Recognizing a Tryptophan-Edged Hydrophobic Surface with an Antibody Fv

A tryptophan stands out on this target surface: large, aromatic and close to a lysine. The target is a polymerase beta nucleotidyltransferase domain-containing protein from the archaeon Pyrobaculum aerophilum, and the binder is an antibody Fv, a paired heavy-chain and light-chain variable domain. Both structures and outcomes here are computed, not measured: a model predicts each complex, and comparing its interface scores gives each mutation's effect. Whether any candidate truly binds is unknown.

Target sequence: MSLVEKLRQVDWGAVGARLVILHGSALWKASPRDIDLVIYTDRDVEEVMLNAMEAVENVAGLPADVYAFGDVNEINCVLFLQAVANGVLIYNDLKGREVLIRAINVCNDYIIMREKVEFTKKFIKGVLRRVTQ
Starting antibody: VH: EVQLQESGPSLVKPSQTLSLTCSVTGDSISLDQWSWIRKFPGNKLEYMGYIVFFGFTFYHPSLKSRISITRDTSKNQHYLQLSSVTTEDTATYYCANNFGDYWGEGTLVTVSA VL: DIVLTQSPATLSVTPGDSVSLSCRASQSVGNFLHWYQQKSHESPRLLIKYTSYRASGIPSRFSGSGSGTDFTLSINSVETEDFGMYFCQQNYGLIYTFGGGTKLEIK

Modelled complex:
Amino acid sequence: MSLVEKLRQVDWGAVGARLVILHGSALWKASPRDIDLVIYTDRDVEEVMLNAMEAVENVAGLPADVYAFGDVNEINCVLFLQAVANGVLIYNDLKGREVLIRAINVCNDYIIMREKVEFTKKFIKGVLRRVTQ
Amino acid sequence: EVQLQESGPSLVKPSQTLSLTCSVTGDSISLDQWSWIRKFPGNKLEYMGYIVFFGFTFYHPSLKSRISITRDTSKNQHYLQLSSVTTEDTATYYCANNFGDYWGEGTLVTVSA
Amino acid sequence: DIVLTQSPATLSVTPGDSVSLSCRASQSVGNFLHWYQQKSHESPRLLIKYTSYRASGIPSRFSGSGSGTDFTLSINSVETEDFGMYFCQQNYGLIYTFGGGTKLEIK
């Protein structure tokens, strides 16, 4: 039974999760040391994180590294977008899907703004280098 | 083992819509994240775009008005449509998973009158 | 978009030489920088994922290093099957981009 199949057998609703995405090295390493998850919950984040870690250890025999969030505006966008683009969706309910959609949109805006800032910094550096040479 | 294969016309006239299919076999677990990449004459690669969970798509800005990536999970197929093609769209087109370890063989599409 | 600039454009070597290929990003991409090989008439082949991790089946003569904006692919003792195109690719942003490529050719 694959790791994905094992993780999908967990009752994520009972864990308190509304969205669960598997990501990280467990998807491509032969012998991963842990299982990386992104989880959305509207319950207590620390409680759900501990529940998820226990559930993962029970079904897969490996420790879990859980990133859990309850507020889209506090999300780690780089981590989240990597999970969306390269990860495996393990579980969602209707609210989890709505949050996924909103989180993608919030993080898309963040990444676009960051690119504009980095371009401006490099342009200024380039001008300064040419003037001081 | 996952296998990908592109199919579609090898010749398309300018102003038409290029339509390609990527068929996925060898994996009974559905993967939701698939990419389209093309290689131009002169050995330049362009990441055209990709599709993720629930049908969200992300496209190269230069293509955003002309490109559509869709899928039919019941058929294990992903589709590329590129409208209003010109000779500048002549390339070898690849489908791949987003992680990048599974690629189709590629299909050369020539845009010519 | 994040622009990846590869240098040199062409690298002419004799089998047995050791080489380094450069990829520079227009902004930091963390470790989200990957390397592909593409030989004539073949599909791209993933070599290095996340800066330094060799993909399955890739010989140990290939290695990657760097961080942020400056990345290097190293090939220790080039073999005849190594000649072809090498591309870096980033997936840090939502819009993925490739570098312009380095052609590794026999001298």

Residues are numbered sequentially along each chain, not by an antibody scheme. The tryptophan is target Trp28, beside Lys29. Nearby, target Val84, Leu89, Leu100, Ile101 and Ile104 form a greasy surface, while Asn86, Asn92 and Arg97 add polar and charged groups. In the starting model, heavy-chain Phe53, Phe54 and Phe56 in CDR-H2 cover the greasy part, and light-chain Tyr50 and Tyr53 in CDR-L2 pack against Trp28. Each candidate below is compared with the template, the best design so far.

1. The starting antibody is the first template. Three mutations are made together: heavy-chain Ser30→Asn in CDR-H1, and light-chain Gly93→Ser and Tyr96→Arg in CDR-L3. Ser30 and Gly93 have no steady target contact, and Tyr96 only grazes target Ala85 and Asn86. The candidate is superior by the score and becomes the template. Asn30 now hydrogen-bonds to target Arg8, while Arg96 hydrogen-bonds to Asn86 and to the backbone of Ala85. Arginine's polar, charged end probably suits this spot better than tyrosine's ring, though the three effects are not separated.

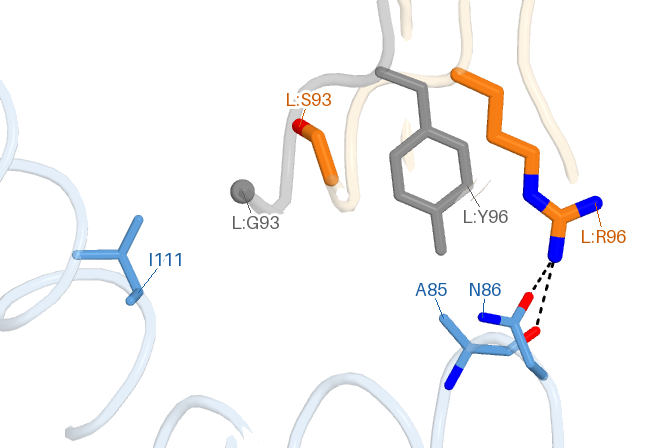
Light-chain Tyr96→Arg and Gly93→Ser near target Ala85, Asn86 and Ile111, with the old side chains gray, the new ones orange and the target's residues blue. Throughout, dashed lines are the polar contacts of just the one model drawn; the description keeps to bonds found in a majority of the models.

2. Heavy-chain Val52→Ala and Phe58→Trp in CDR-H2 are combined with Asn98→Tyr in CDR-H3. Val52 lightly touches target Val84 and Ala85, Phe58 has no steady contact, and Asn98 grazes Ala85. By the score, this candidate is far inferior, and the template stays. The model finds no trustworthy arrangement for the complex, so no new contacts can be read. Added bulk at 58 and 98 may crowd the interface, but the cause remains open.

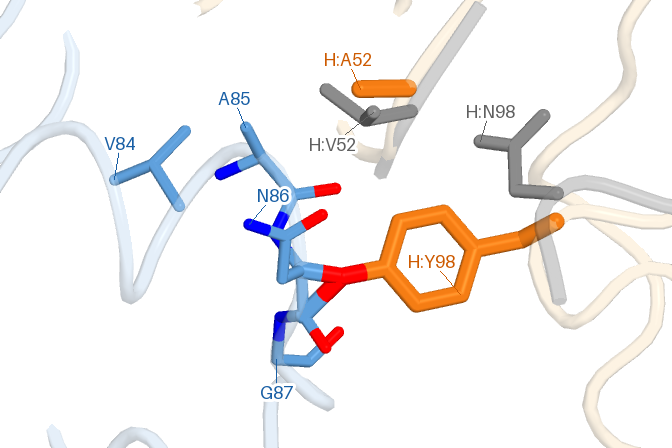
Heavy-chain Asn98→Tyr and Val52→Ala near target Val84, Ala85, Asn86 and Gly87.

3. Two CDR-H2 mutations follow: heavy-chain Tyr50→His and Phe56→Trp. Tyr50 packs against target Ala85, and Phe56 against Ile101 and Ile104. Far inferior by the score, the candidate leaves the template unchanged. Its predicted pose is again unreliable. Histidine is smaller and more polar than tyrosine, and tryptophan is bulkier than phenylalanine; either change could disturb the packing.

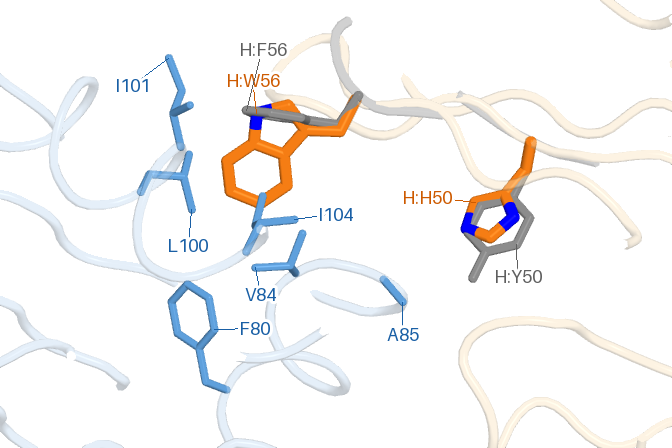
Heavy-chain Phe56→Trp and Tyr50→His, laid onto the earlier design's pose, near target Phe80, Val84, Ala85, Leu100, Ile101 and Ile104.

4. On the light chain, Phe32→Ile in CDR-L1 joins Leu94→Val in CDR-L3. Phe32 lightly touches target Gln82 and Asn86; Leu94 packs on Leu81. The score barely separates this candidate from the template, which is neither superior nor inferior, so the template is kept. Both new residues retain the old contacts. Each swap preserves greasy character, which probably explains the small net effect, although heavy-chain Asn30 loses its bond to target Arg8.

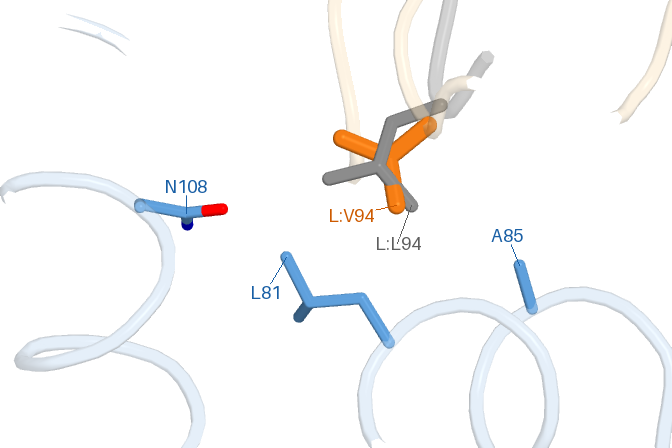
Light-chain Leu94→Val near target Leu81, Ala85 and Asn108.

5. Here heavy-chain Val52→Glu in CDR-H2 accompanies light-chain Tyr50→Asn in CDR-L2 and Leu94→Gln in CDR-L3. The old residues lightly touch target Val84 and Ala85, pack on Trp28, and pack on Leu81, respectively. The result is far inferior by the score, and the template remains. No dependable pose emerges. All three mutations put polar or charged groups where greasy or aromatic ones sat, a likely shared weakness, but their shares are unknown.

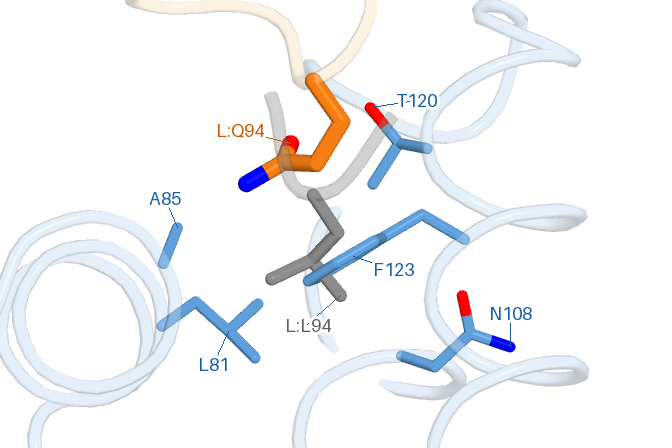
Light-chain Leu94→Gln near target Leu81, Ala85, Asn108, Thr120 and Phe123.

6. Three heavy-chain mutations come together: Val52→Trp and Phe56→Met in CDR-H2, and Phe99→Ser in CDR-H3. Val52 lightly touches target Val84 and Ala85, Phe56 packs on Ile101 and Ile104, and Phe99 packs on Val88. Judged by the score, the candidate is far inferior; the template stands. Trp52 does pack on Val84, but Met56 keeps only Ile104, Ser99 has no steady contact, and the whole pose shifts. Lost greasy surface at 56 and 99 may contribute.

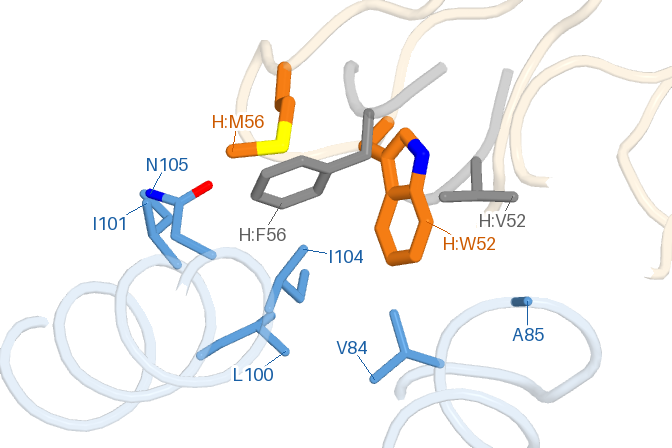
Heavy-chain Phe56→Met and Val52→Trp near target Val84, Ala85, Leu100, Ile101, Ile104 and Asn105.

7. Heavy-chain Tyr50→Arg in CDR-H2 is tried with light-chain Phe32→Met in CDR-L1 and Tyr53→Thr in CDR-L2. Tyr50 packs on target Ala85, Phe32 grazes Gln82 and Asn86, and Tyr53 packs on Trp28 and Lys29. The template survives, as the candidate is far inferior by the score. Arg50 now only grazes Ala85, Met32 keeps its light contacts, and Thr53 reaches Trp28 but not Lys29. Losing aromatic surface at two positions is a plausible reason.

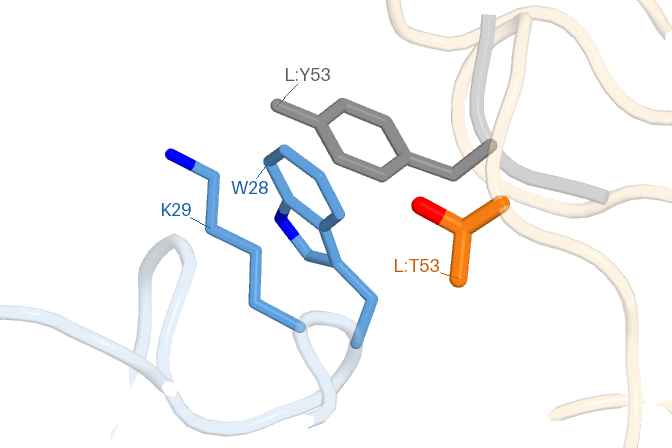
Light-chain Tyr53→Thr near target Trp28 and Lys29.

8. Heavy-chain Phe53→Leu and Phe56→Leu in CDR-H2 meet light-chain Asn91→Arg in CDR-L3. Phe53 packs on target Ile21, Val84, Leu89 and Leu100; Phe56 packs on Ile101 and Ile104; Asn91 packs on Asn86 and hydrogen-bonds to it through both backbone and side chain. This candidate is inferior by the score and is not carried forward. Leu53 retains only Leu89, Leu56 only Ile104, and Arg91 a single type of bond to Asn86. The smaller, non-aromatic side chains probably cover less of the greasy surface.

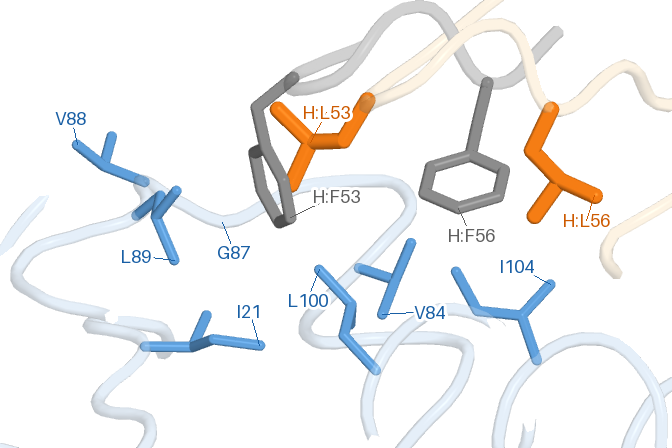
Heavy-chain Phe53→Leu and Phe56→Leu near target Ile21, Val84, Gly87, Val88, Leu89, Leu100 and Ile104.

9. The next set is heavy-chain Ile29→Lys in CDR-H1, heavy-chain Phe53→Val in CDR-H2 and light-chain Lys49→Val in the framework. Ile29 grazes target Glu5, Phe53 packs on Ile21, Val84, Leu89 and Leu100, and Lys49 packs on Trp28. Inferior by the score, the candidate does not displace the template. Lys29 still only grazes Glu5, Val53 holds just Leu89, and Val49 merely brushes Trp28. Shrinking the side chain at heavy-chain 53 likely costs greasy contact.

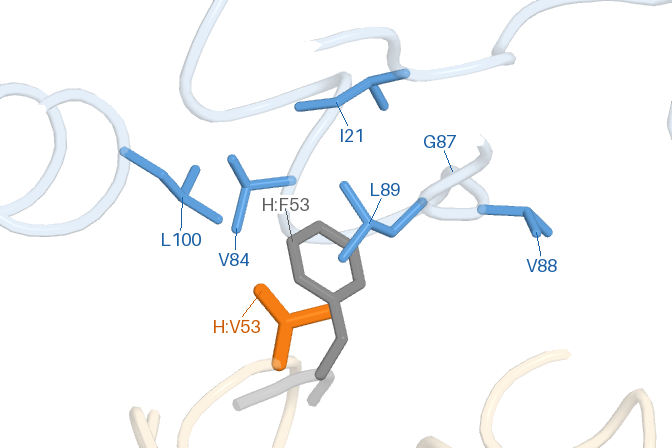
Heavy-chain Phe53→Val near target Ile21, Val84, Gly87, Val88, Leu89 and Leu100.

10. Heavy-chain Asn98→Thr in CDR-H3 is paired with light-chain Tyr53→Leu in CDR-L2. Asn98 grazes target Ala85, and Tyr53 packs on Trp28 and Lys29. Once more the template holds, with the candidate inferior by the score. Thr98 and Leu53 keep the same listed partners, so direct contacts do not explain the drop. The loss of heavy-chain Asn30's bond to Arg8 may play a part.

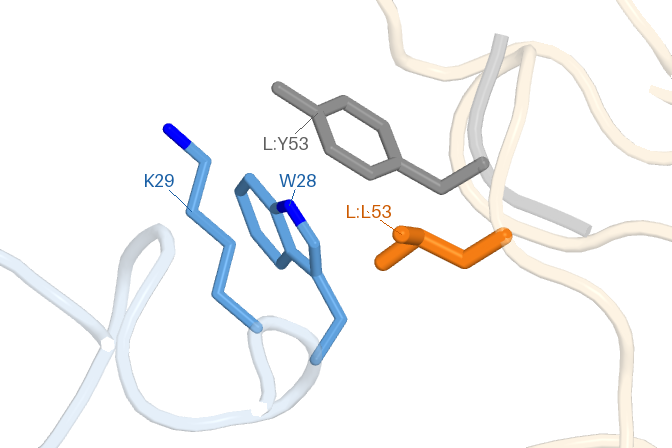
Light-chain Tyr53→Leu near target Trp28 and Lys29.

11. Heavy-chain Phe58→Leu in CDR-H2 appears with light-chain Tyr53→Lys in CDR-L2. Phe58 has no steady target contact, while Tyr53 packs on Trp28 and Lys29. The candidate proves far inferior by the score, so the template stays. Leu58 still makes no steady contact, Lys53 touches Lys29 but loses Trp28, and the pose shifts. Two like charges side by side, with an aromatic ring gone, offer a likely explanation.

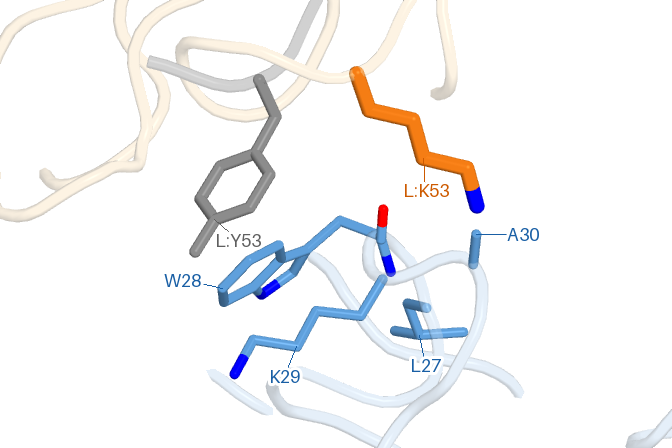
Light-chain Tyr53→Lys near target Leu27, Trp28, Lys29 and Ala30.

12. Heavy-chain Phe54→Val in CDR-H2 and Asn98→Gln in CDR-H3 are made together. Phe54 packs on target Leu89, Asn92, Arg97 and Leu100; Asn98 only grazes Ala85. Superior by the score, this candidate becomes the new template. Val54 packs on Leu100 and Ile101, and the Gln98 side chain hydrogen-bonds to the backbone of Gly87. Glutamine's longer polar side chain may help it reach that bond, but the gain cannot be assigned to either mutation.

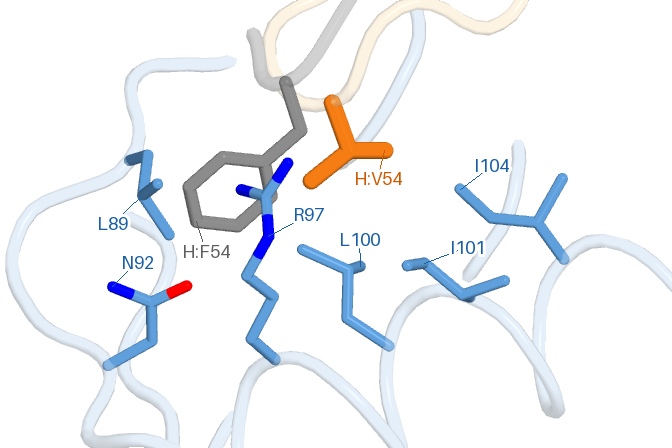
Heavy-chain Phe54→Val near target Leu89, Asn92, Arg97, Leu100, Ile101 and Ile104.

13. Heavy-chain Asn30→Ser in CDR-H1 and Val54→Glu in CDR-H2 join light-chain Leu94→Val in CDR-L3. Asn30 packs on target Val4 and hydrogen-bonds to Arg8, Val54 packs on Leu100 and Ile101, and Leu94 packs on Leu81. The candidate is superior by the score and replaces the template. Ser30 loses its steady contacts and Val94 keeps Leu81, while Glu54 forms a salt bridge with Arg97, hydrogen-bonds to Asn92 and packs on Leu89. Opposite charges at 54 and Arg97 are the likeliest benefit, though not an isolated one.

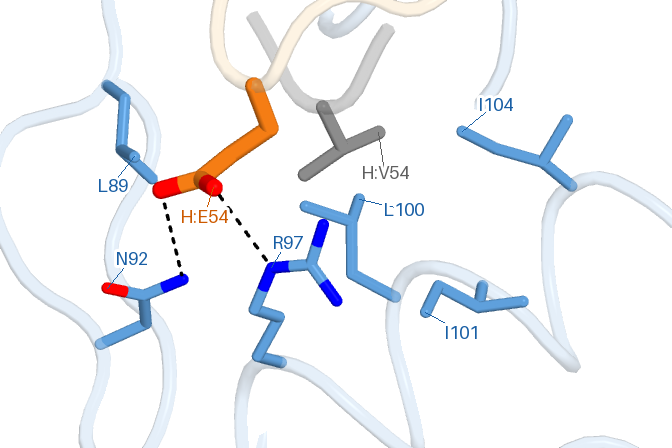
Heavy-chain Val54→Glu near target Leu89, Asn92, Arg97, Leu100, Ile101 and Ile104.

14. Heavy-chain Tyr50→Phe and Val52→Pro in CDR-H2 accompany light-chain Tyr53→Trp in CDR-L2. Tyr50 packs on target Ala85, Val52 lightly touches Val84 and Ala85, and Tyr53 packs on Trp28 and Lys29 and hydrogen-bonds to Lys29. This version is far inferior by the score; the template is retained. The new residues still pack, but Trp53 lacks the bond to Lys29, and the unchanged heavy-chain Phe53 loses Ile21, Val88 and Leu89. Proline's rigidity might disturb the loop, but this is uncertain.

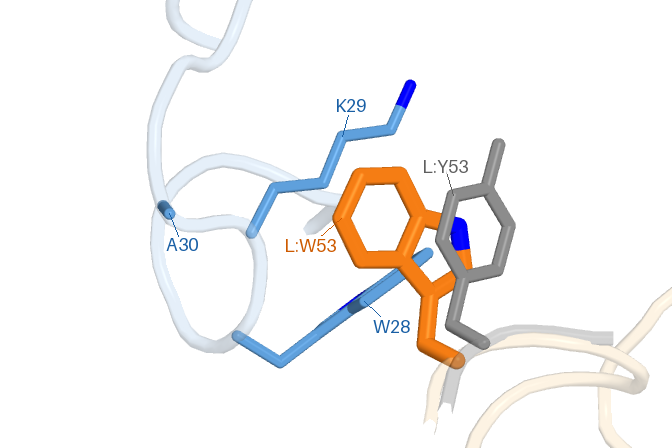
Light-chain Tyr53→Trp near target Trp28, Lys29 and Ala30.

15. Heavy-chain Phe53→Tyr in CDR-H2 and Gln98→His in CDR-H3 are combined with light-chain Tyr92→Leu in CDR-L3. Phe53 packs on target Ile21, Val84, Val88, Leu89 and Leu100; Gln98 hydrogen-bonds to the backbone of Asn86 and Gly87; Tyr92 packs on Val78 and Gln82, with a backbone bond to Gln82. The candidate is far inferior by the score, and the template stands. Tyr53 keeps only Val88 and Leu89, His98 merely grazes Asn86, and Leu92 retains just the backbone bond. Tyrosine's added polar group probably fits the greasy surroundings of 53 poorly.

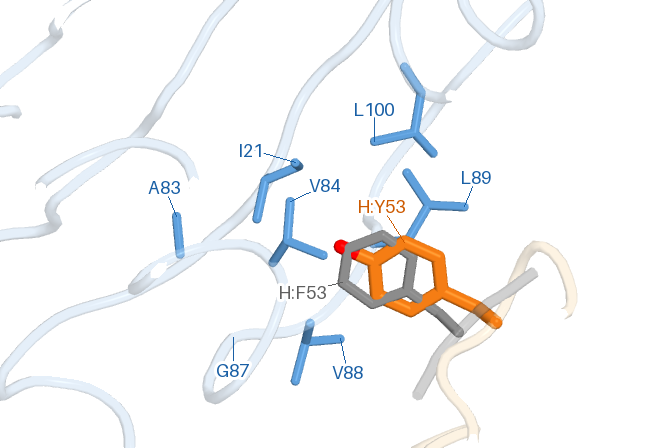
Heavy-chain Phe53→Tyr near target Ile21, Ala83, Val84, Gly87, Val88, Leu89 and Leu100.

The best design overall is the template set by candidate 13, far superior to the starting antibody by the score.

Final antibody: VH: EVQLQESGPSLVKPSQTLSLTCSVTGDSISLDQWSWIRKFPGNKLEYMGYIVFEGFTFYHPSLKSRISITRDTSKNQHYLQLSSVTTEDTATYYCANQFGDYWGEGTLVTVSA VL: DIVLTQSPATLSVTPGDSVSLSCRASQSVGNFLHWYQQKSHESPRLLIKYTSYRASGIPSRFSGSGSGTDFTLSINSVETEDFGMYFCQQNYSVIRTFGGGTKLEIK

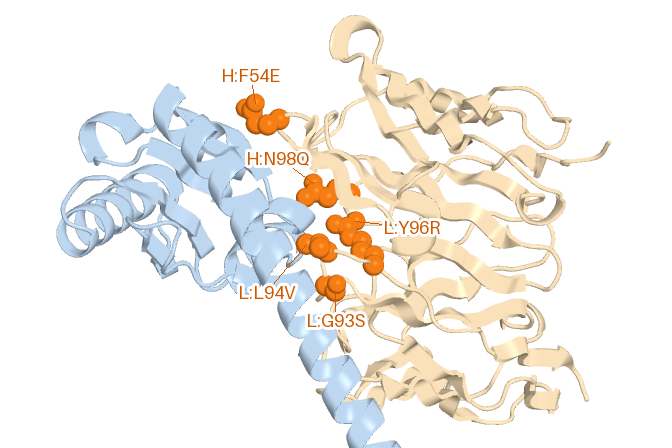
The whole final complex, with the target pale blue, the binder pale orange and the side chains that differ from the start shown as orange spheres.

What does this target want from a binder? The predictions favor a greasy, aromatic center on the heavy chain. Phe53 and Phe56 cover the surface around Leu89, Leu100, Ile101 and Ile104, and every replacement tried at either position sits in an inferior candidate. Beside them, heavy-chain 54 favors an acid that can pair with Arg97, and heavy-chain 98 a glutamine whose side chain bonds to the backbone of Asn86 and Gly87.

On the light chain, the predictions favor Tyr50 and Tyr53 against Trp28, with Tyr53 also bonding to Lys29. They favor Arg96 for Ala85 and Asn86, Asn91 for Asn86, and a small greasy residue at 94 for Leu81, where leucine and valine seem interchangeable.

The predictions advise against shrinking or adding polarity at heavy-chain 53, placing a lysine at light-chain 53 beside Lys29, and altering heavy-chain Tyr50 or Val52, whose every replacement accompanies a far inferior result. Because mutations were always combined, these are leanings rather than isolated effects.